The surface covered by this binder was a largely helical, methionine-rich patch on the DNA/RNA-binding protein Alba, with a loop arginine beside it. The binder was a 63-residue miniprotein that met the patch with two helices.

Target sequence: MSNDDNSKVYIGKKRPMSYVMSAMINLNEGKPVKLLARGRAISRAVDVGEILRNNFAKGATYGEIKISTEEVENKDGSMSNVSAIELEVIPPE

Starting binder: SNSMSIEELIEELIYLMDKLERVQDEKRRNGEEGSDDSEEEERRLIRQISEAFQELFRAMAQQ

Predicted complex (target, then binder):
């Protein structure tokens, strides 16, 4: 069956190392992984990427980096704009 | 051999990762106090996590 999941890791409120584990599964298979984050989670996504490059997937590089504004619905039904990032980590050769 | 199962390896990784983050948080809080011991422990934990990843991926490849 085809590989339709593009190895995306959605960065939320968990500690960075939990996302490192998810990313490592794909990087170990030689597959790029995309770290997806909004707002405050953006800093955490960068932390995850740096932990991977420096400690567990040494030699990995950043591929495509997309930065955008996304509209999200608040709990009260109103809308807010938040910054978003898509950070691609390419496994070491 | 009596190697750990995939589930056991994942649990070990979670435990080691939590421990590493606690060491890193403690270093940030304390500044320079105990810096040499904290640096050595941090390096040991990173090595243990790296080894556990290798064991996990080896076990997954055998499925």

All structures and effects here came from computing and comparing predicted complexes, and none was measured. Each mutant was made from the working design, the best binder so far, and its mutations were kept only if it improved on that design.

The first mutant combined p.Leu13Phe and p.Met17Val in helix 1. Binder Leu13 had rested on target Met21, and binder Met17 on target Met17 and Met21. What the pair produced was much weaker predicted binding. The binder could not be placed reliably, and neither mutation could be blamed alone.

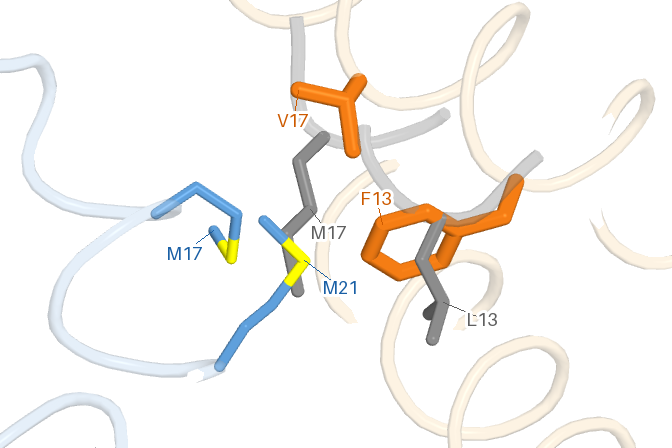
Mutations p.Leu13Phe and p.Met17Val near target Met17 and Met21, with old side chains gray, new ones orange and target residues blue. Dashes in these pictures mark polar contacts in a single prediction; the text follows the consensus of the predictions, so the two can differ.

In helix 2, p.Ile49Tyr and p.Phe57Leu replaced an isoleucine touching target Phe56 and a phenylalanine lying against target Met24, Ile25 and Asn28. The binder bearing both was predicted to stick far worse than the working design. Its position was uncertain, leaving the cause open.

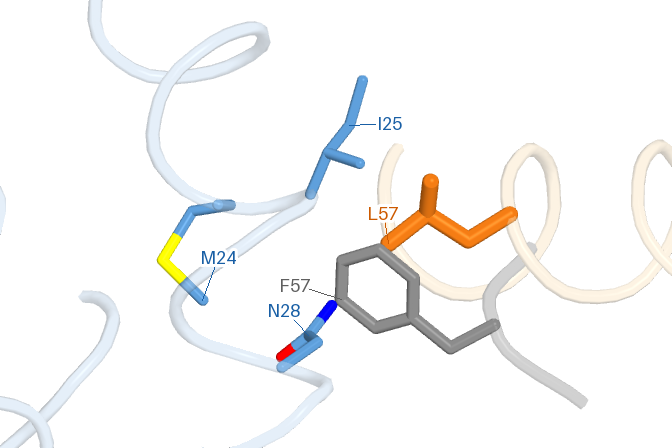
Mutation p.Phe57Leu with target Met24, Ile25 and Asn28.

Mutation p.Lys19Gln changed a helix 1 lysine that had no lasting contact with the target. This variant was annotated as affinity-preserving in the prediction and was not kept. Glutamine also stayed clear of the target, which probably explained the indifference.

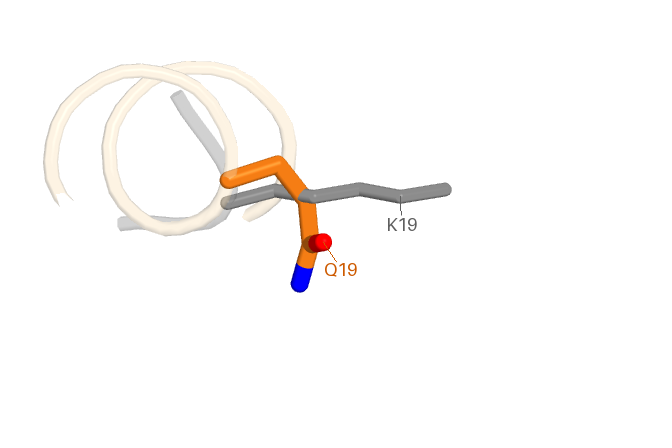
Mutation p.Lys19Gln, with no target residue close enough to draw.

Next, p.Phe53Trp enlarged the helix 2 ring seated among target Met21, Met24 and Phe56. My read of the prediction was a large loss in affinity. No dependable arrangement emerged, perhaps because tryptophan was too bulky for that space.

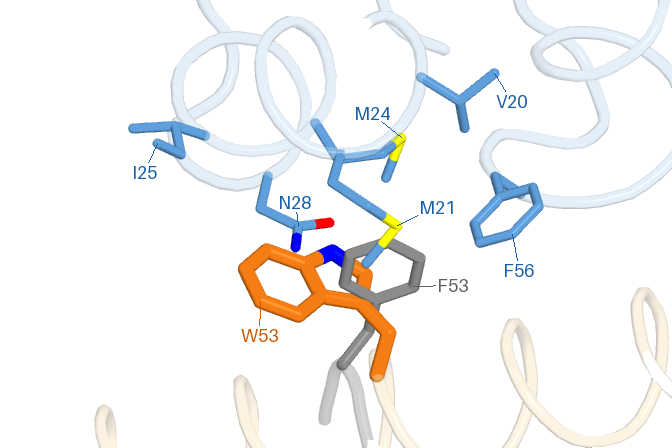
Mutation p.Phe53Trp amid target residues including Met21, Met24 and Phe56.

Mutation p.Ser50Ile replaced a helix 2 serine that only grazed target Asn55 and Phe56. It produced weaker computed binding. The new contacts were unclear, but a branched hydrophobic group may have crowded this part of the interface.

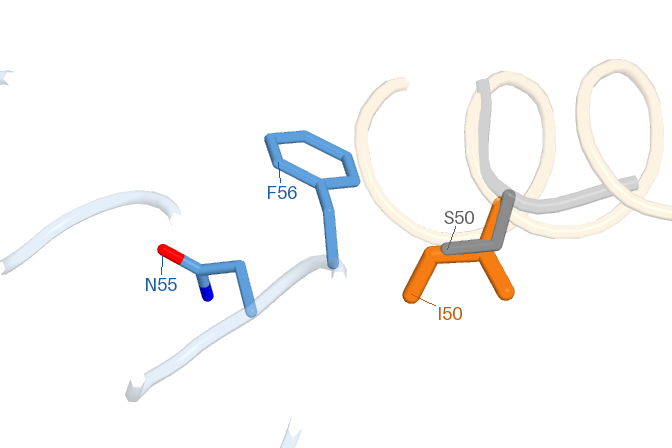
Mutation p.Ser50Ile beside target Asn55 and Phe56.

Another mutant paired p.Ile14Phe, at a helix 1 residue brushing target Met21, with p.Phe57Tyr, which added a hydroxyl to the ring against target Met24, Ile25 and Asn28. This binder was expected to stick worse than the working design. Without a trustworthy placement, the contacts offered no explanation.

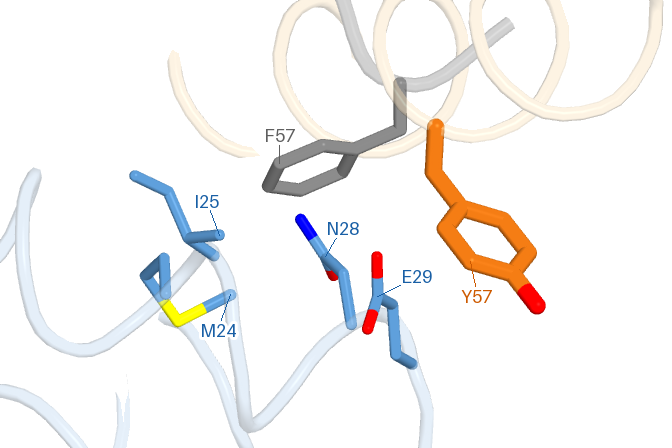
Mutation p.Phe57Tyr with target Met24, Ile25, Asn28 and Glu29.

Mutations p.Glu21Gly and p.Ile46Thr altered both helices at once. Binder Glu21 had leaned on target Arg15 and Met17, forming a salt bridge with the arginine and a hydrogen bond to the methionine's backbone, while binder Ile46 had met target Asn55 and Phe56. The variant was predicted to be affinity-lowering. Its contacts were unresolved, and the lost acid, the more polar threonine or both could have been responsible.

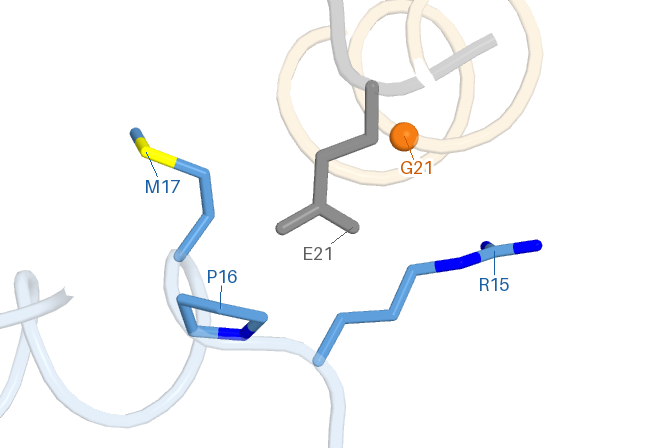
Mutation p.Glu21Gly near target Arg15, Pro16 and Met17.

Tried alone, p.Phe57Leu replaced the ring that covered target Met24, Ile25 and Asn28. I read the result as a large loss in modelled affinity. The complex was poorly defined, but since leucine is also hydrophobic, the ring's size or flatness probably mattered. This mutation could by itself have accounted for the earlier loss alongside p.Ile49Tyr.

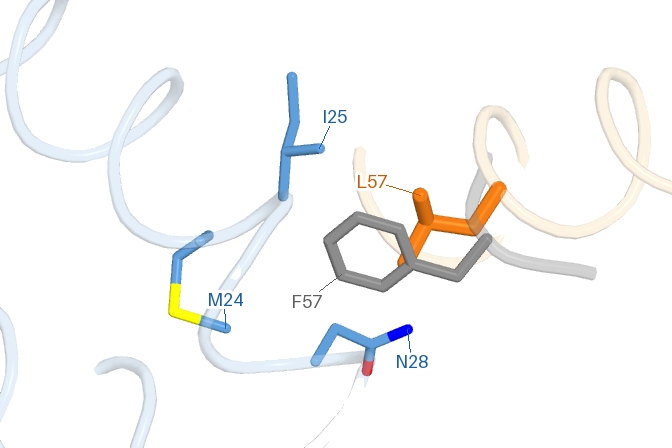
Mutation p.Phe57Leu facing target Met24, Ile25 and Asn28.

Mutation p.Glu21Leu put a hydrophobic side chain in place of the acid that engaged target Arg15 and the backbone of target Met17. What it produced was much weaker predicted binding. The binder found no clear position, plausibly because leucine's side chain can form neither a salt bridge nor a hydrogen bond.

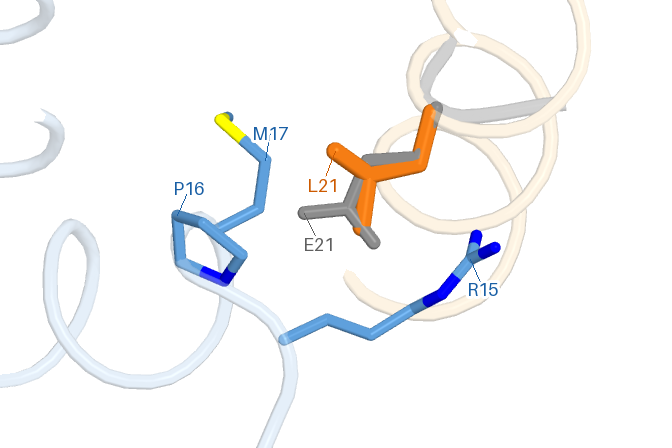
Mutation p.Glu21Leu, overlaid on the working design's pose, with target Arg15, Pro16 and Met17.

With p.Ile49Lys, a positive charge replaced the isoleucine resting on target Phe56. This binder was computed to stick far worse than the working design. Its placement was doubtful, and a likely reason was the cost of drawing a charged group out of water onto a hydrophobic surface.

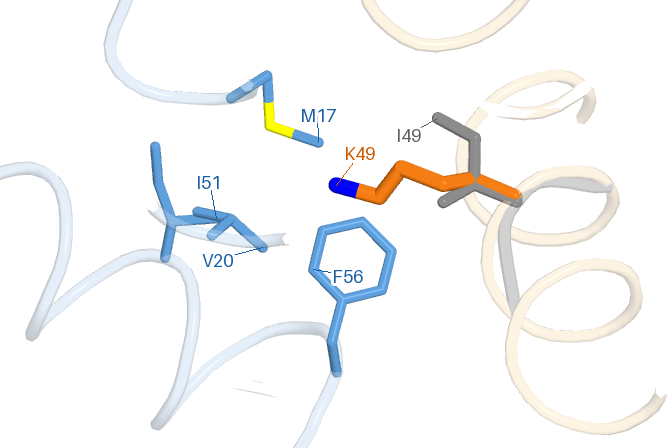
Mutation p.Ile49Lys, overlaid on the working design's pose, with target Met17, Val20, Ile51 and Phe56.

The next mutant joined p.Met17Phe to p.Glu21Pro, exchanging the methionine against target Met17 and Met21 and the acid paired with target Arg15. The prediction marked it as strongly affinity-lowering. No contacts could be trusted. Proline tends to disrupt the middle of a helix, and the rigid phenylalanine ring may also have fitted poorly.

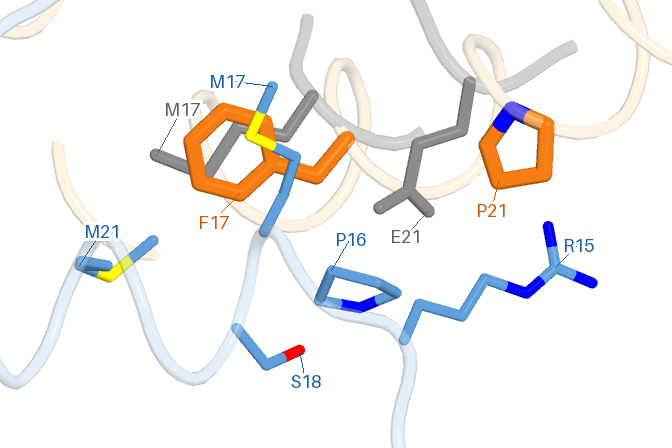
Mutations p.Met17Phe and p.Glu21Pro near target residues including Arg15, Met17 and Met21.

Mutation p.Phe57His offered a smaller, more polar ring where phenylalanine had touched target Met24, Ile25 and Asn28. My read was a loss in predicted affinity. The new geometry was uncertain, but histidine was presumably a poorer partner for the target's methionine and isoleucine.

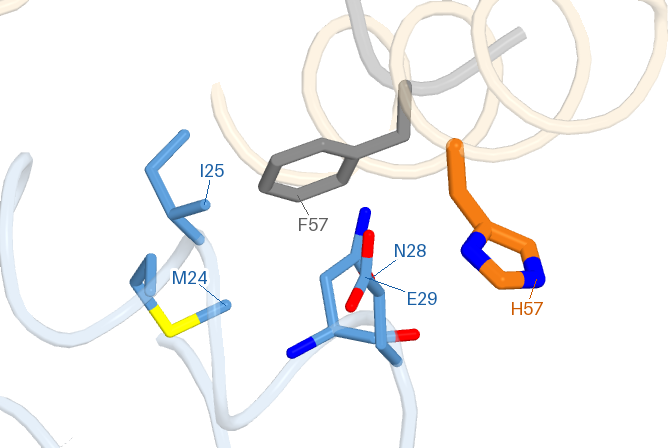
Mutation p.Phe57His with target Met24, Ile25, Asn28 and Glu29.

On its own, p.Leu13Phe enlarged the residue lying on target Met21. It produced much weaker modelled binding. The binder again lacked a reliable position, and I inferred that this site had little room for a ring. The loss in the first mutant therefore need not have involved p.Met17Val.

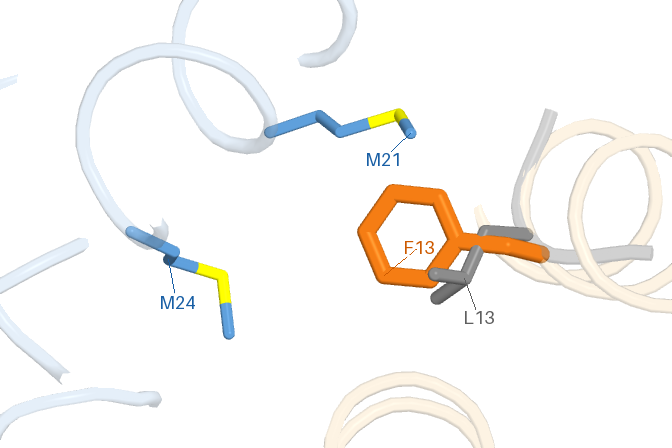
Mutation p.Leu13Phe beside target Met21 and Met24.

Mutations p.Leu13Ile and p.Phe53Ser changed two neighbours of target Met21, the second of which also touched target Met24 and Phe56. The binder bearing them was expected to stick far worse than the working design. Its interface could not be resolved. Serine may have left a gap where the ring had been, although the reshaped side chain at binder position 13 could have contributed.

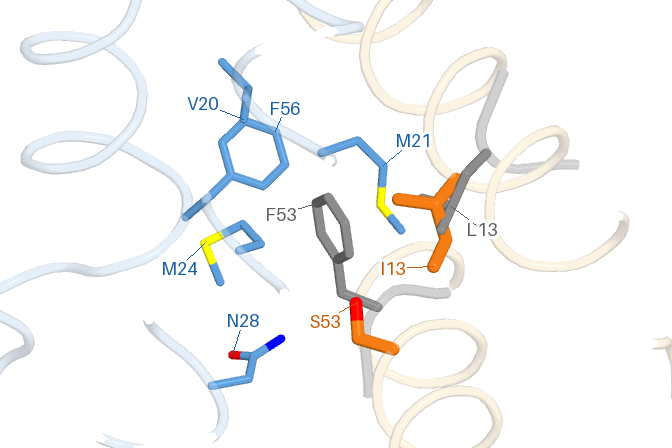
Mutations p.Leu13Ile and p.Phe53Ser amid target residues including Met21, Met24 and Phe56.

Together, p.Met17Gly and p.Glu21Asp removed the side chain lying on target Met17 and Met21 and shortened the acid that reached target Arg15 and Met17. This variant was predicted to be strongly affinity-enhancing and became the working design. Binder Gly17 only skimmed target Met17. Binder Asp21 still touched both target residues that the glutamate had, and kept the hydrogen bond to the Met17 backbone, though not the salt bridge.

Elsewhere, binder Ile14 settled onto target Met21, binder Leu20 reached target Phe56, and binder Arg22 came near the similarly charged target Arg15. The smaller residues may have let helix 1 sit closer to the target, but neither mutation could be credited separately.

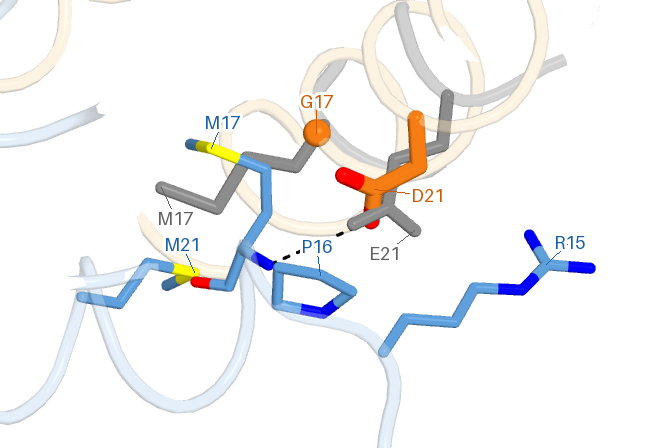
Mutations p.Met17Gly and p.Glu21Asp with target Arg15, Pro16, Met17 and Met21.

In that new background, p.Asp21Ser replaced the acid that lay against target Arg15 and hydrogen-bonded to the backbone of target Met17. I read this as a large drop in computed affinity, and the aspartate stayed. Serine made no lasting contact, and binder Leu20 left target Phe56, although binder Asp18 now touched target Arg15. The carboxylate had probably anchored this stretch of the helix.

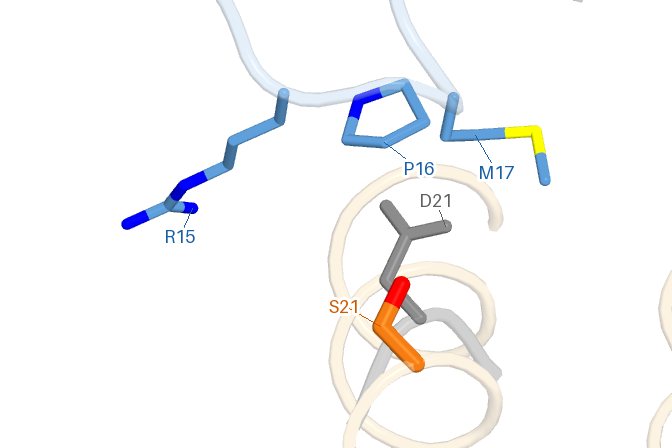
Mutation p.Asp21Ser near target Arg15, Pro16 and Met17.

Mutation p.Gln24Trp replaced a helix 1 glutamine that just brushed target Ile51. What it produced was tighter predicted binding, and it was carried forward. The tryptophan lay against target Met17 and Ile51, while binder Arg22 came into contact with target Arg15. The broad indole ring likely covered hydrophobic surface that glutamine had left exposed.

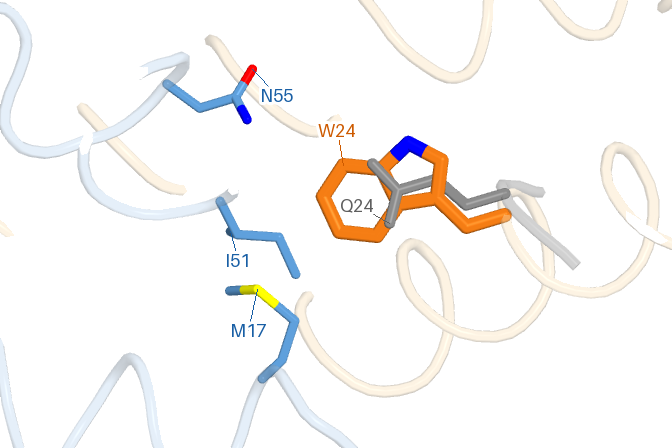
Mutation p.Gln24Trp with target Met17, Ile51 and Asn55.

Mutations p.Arg22Asp and p.Asp36Pro reversed the charge of the arginine lying against target Arg15 and changed a helix 2 residue with no regular target contact. The binder bearing both was predicted to stick better than the working design, and both were kept. Binder Asp22 formed a salt bridge with target Arg15, and the backbone of binder Asp21 gained a hydrogen bond to that arginine, while binder Pro36 stayed off the interface. Turning repulsion into attraction was a plausible explanation, though an effect of the proline could not be excluded.

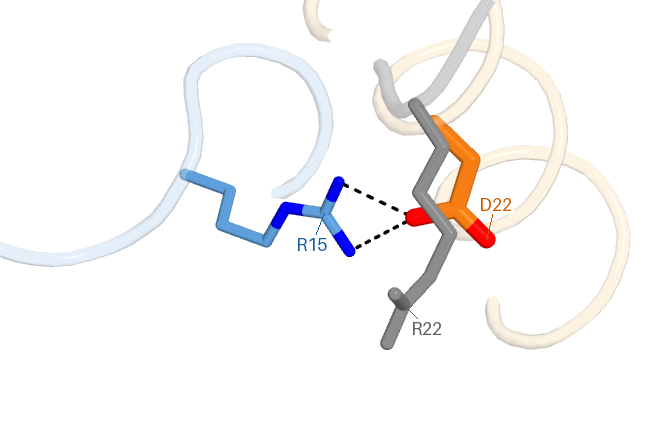
Mutation p.Arg22Asp beside target Arg15.

That mutant was the best design overall. It carried p.Met17Gly, p.Glu21Asp, p.Arg22Asp, p.Gln24Trp and p.Asp36Pro, and it was predicted to bind far better than the starting binder, through a confidently modelled interface.

Final binder: SNSMSIEELIEELIYLGDKLDDVWDEKRRNGEEGSPDSEEEERRLIRQISEAFQELFRAMAQQ

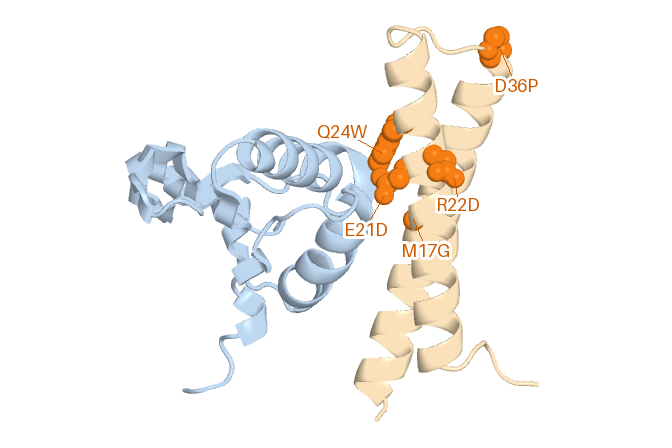
The whole final complex, with the target pale blue, the binder pale orange and the side chains that differ from the start as orange spheres.

Against this target, the predictions favored a closely fitted hydrophobic face with an acidic edge. On binder helix 2, Ile46 and Ile49 covered target Phe56, Phe53 sat among target Met21, Met24 and Phe56, and Phe57 met target Met24, Ile25 and Asn28. On helix 1, Leu13 and Ile14 covered target Met21, Leu20 spanned target Met17 and Phe56, and the large ring of Trp24 reached target Met17 and Ile51. The edge did best with an acid at binder position 21 bonded to the backbone of target Met17, specifically aspartate together with binder Gly17, and with binder Asp22 and Asp25 forming salt bridges to target Arg15.

The predictions argued against a ring at binder position 13, a neutral residue at 21, lysine at 49, isoleucine at 50, and every mutant tried that replaced Phe53 or Phe57. A positive charge facing target Arg15 was probably also best avoided.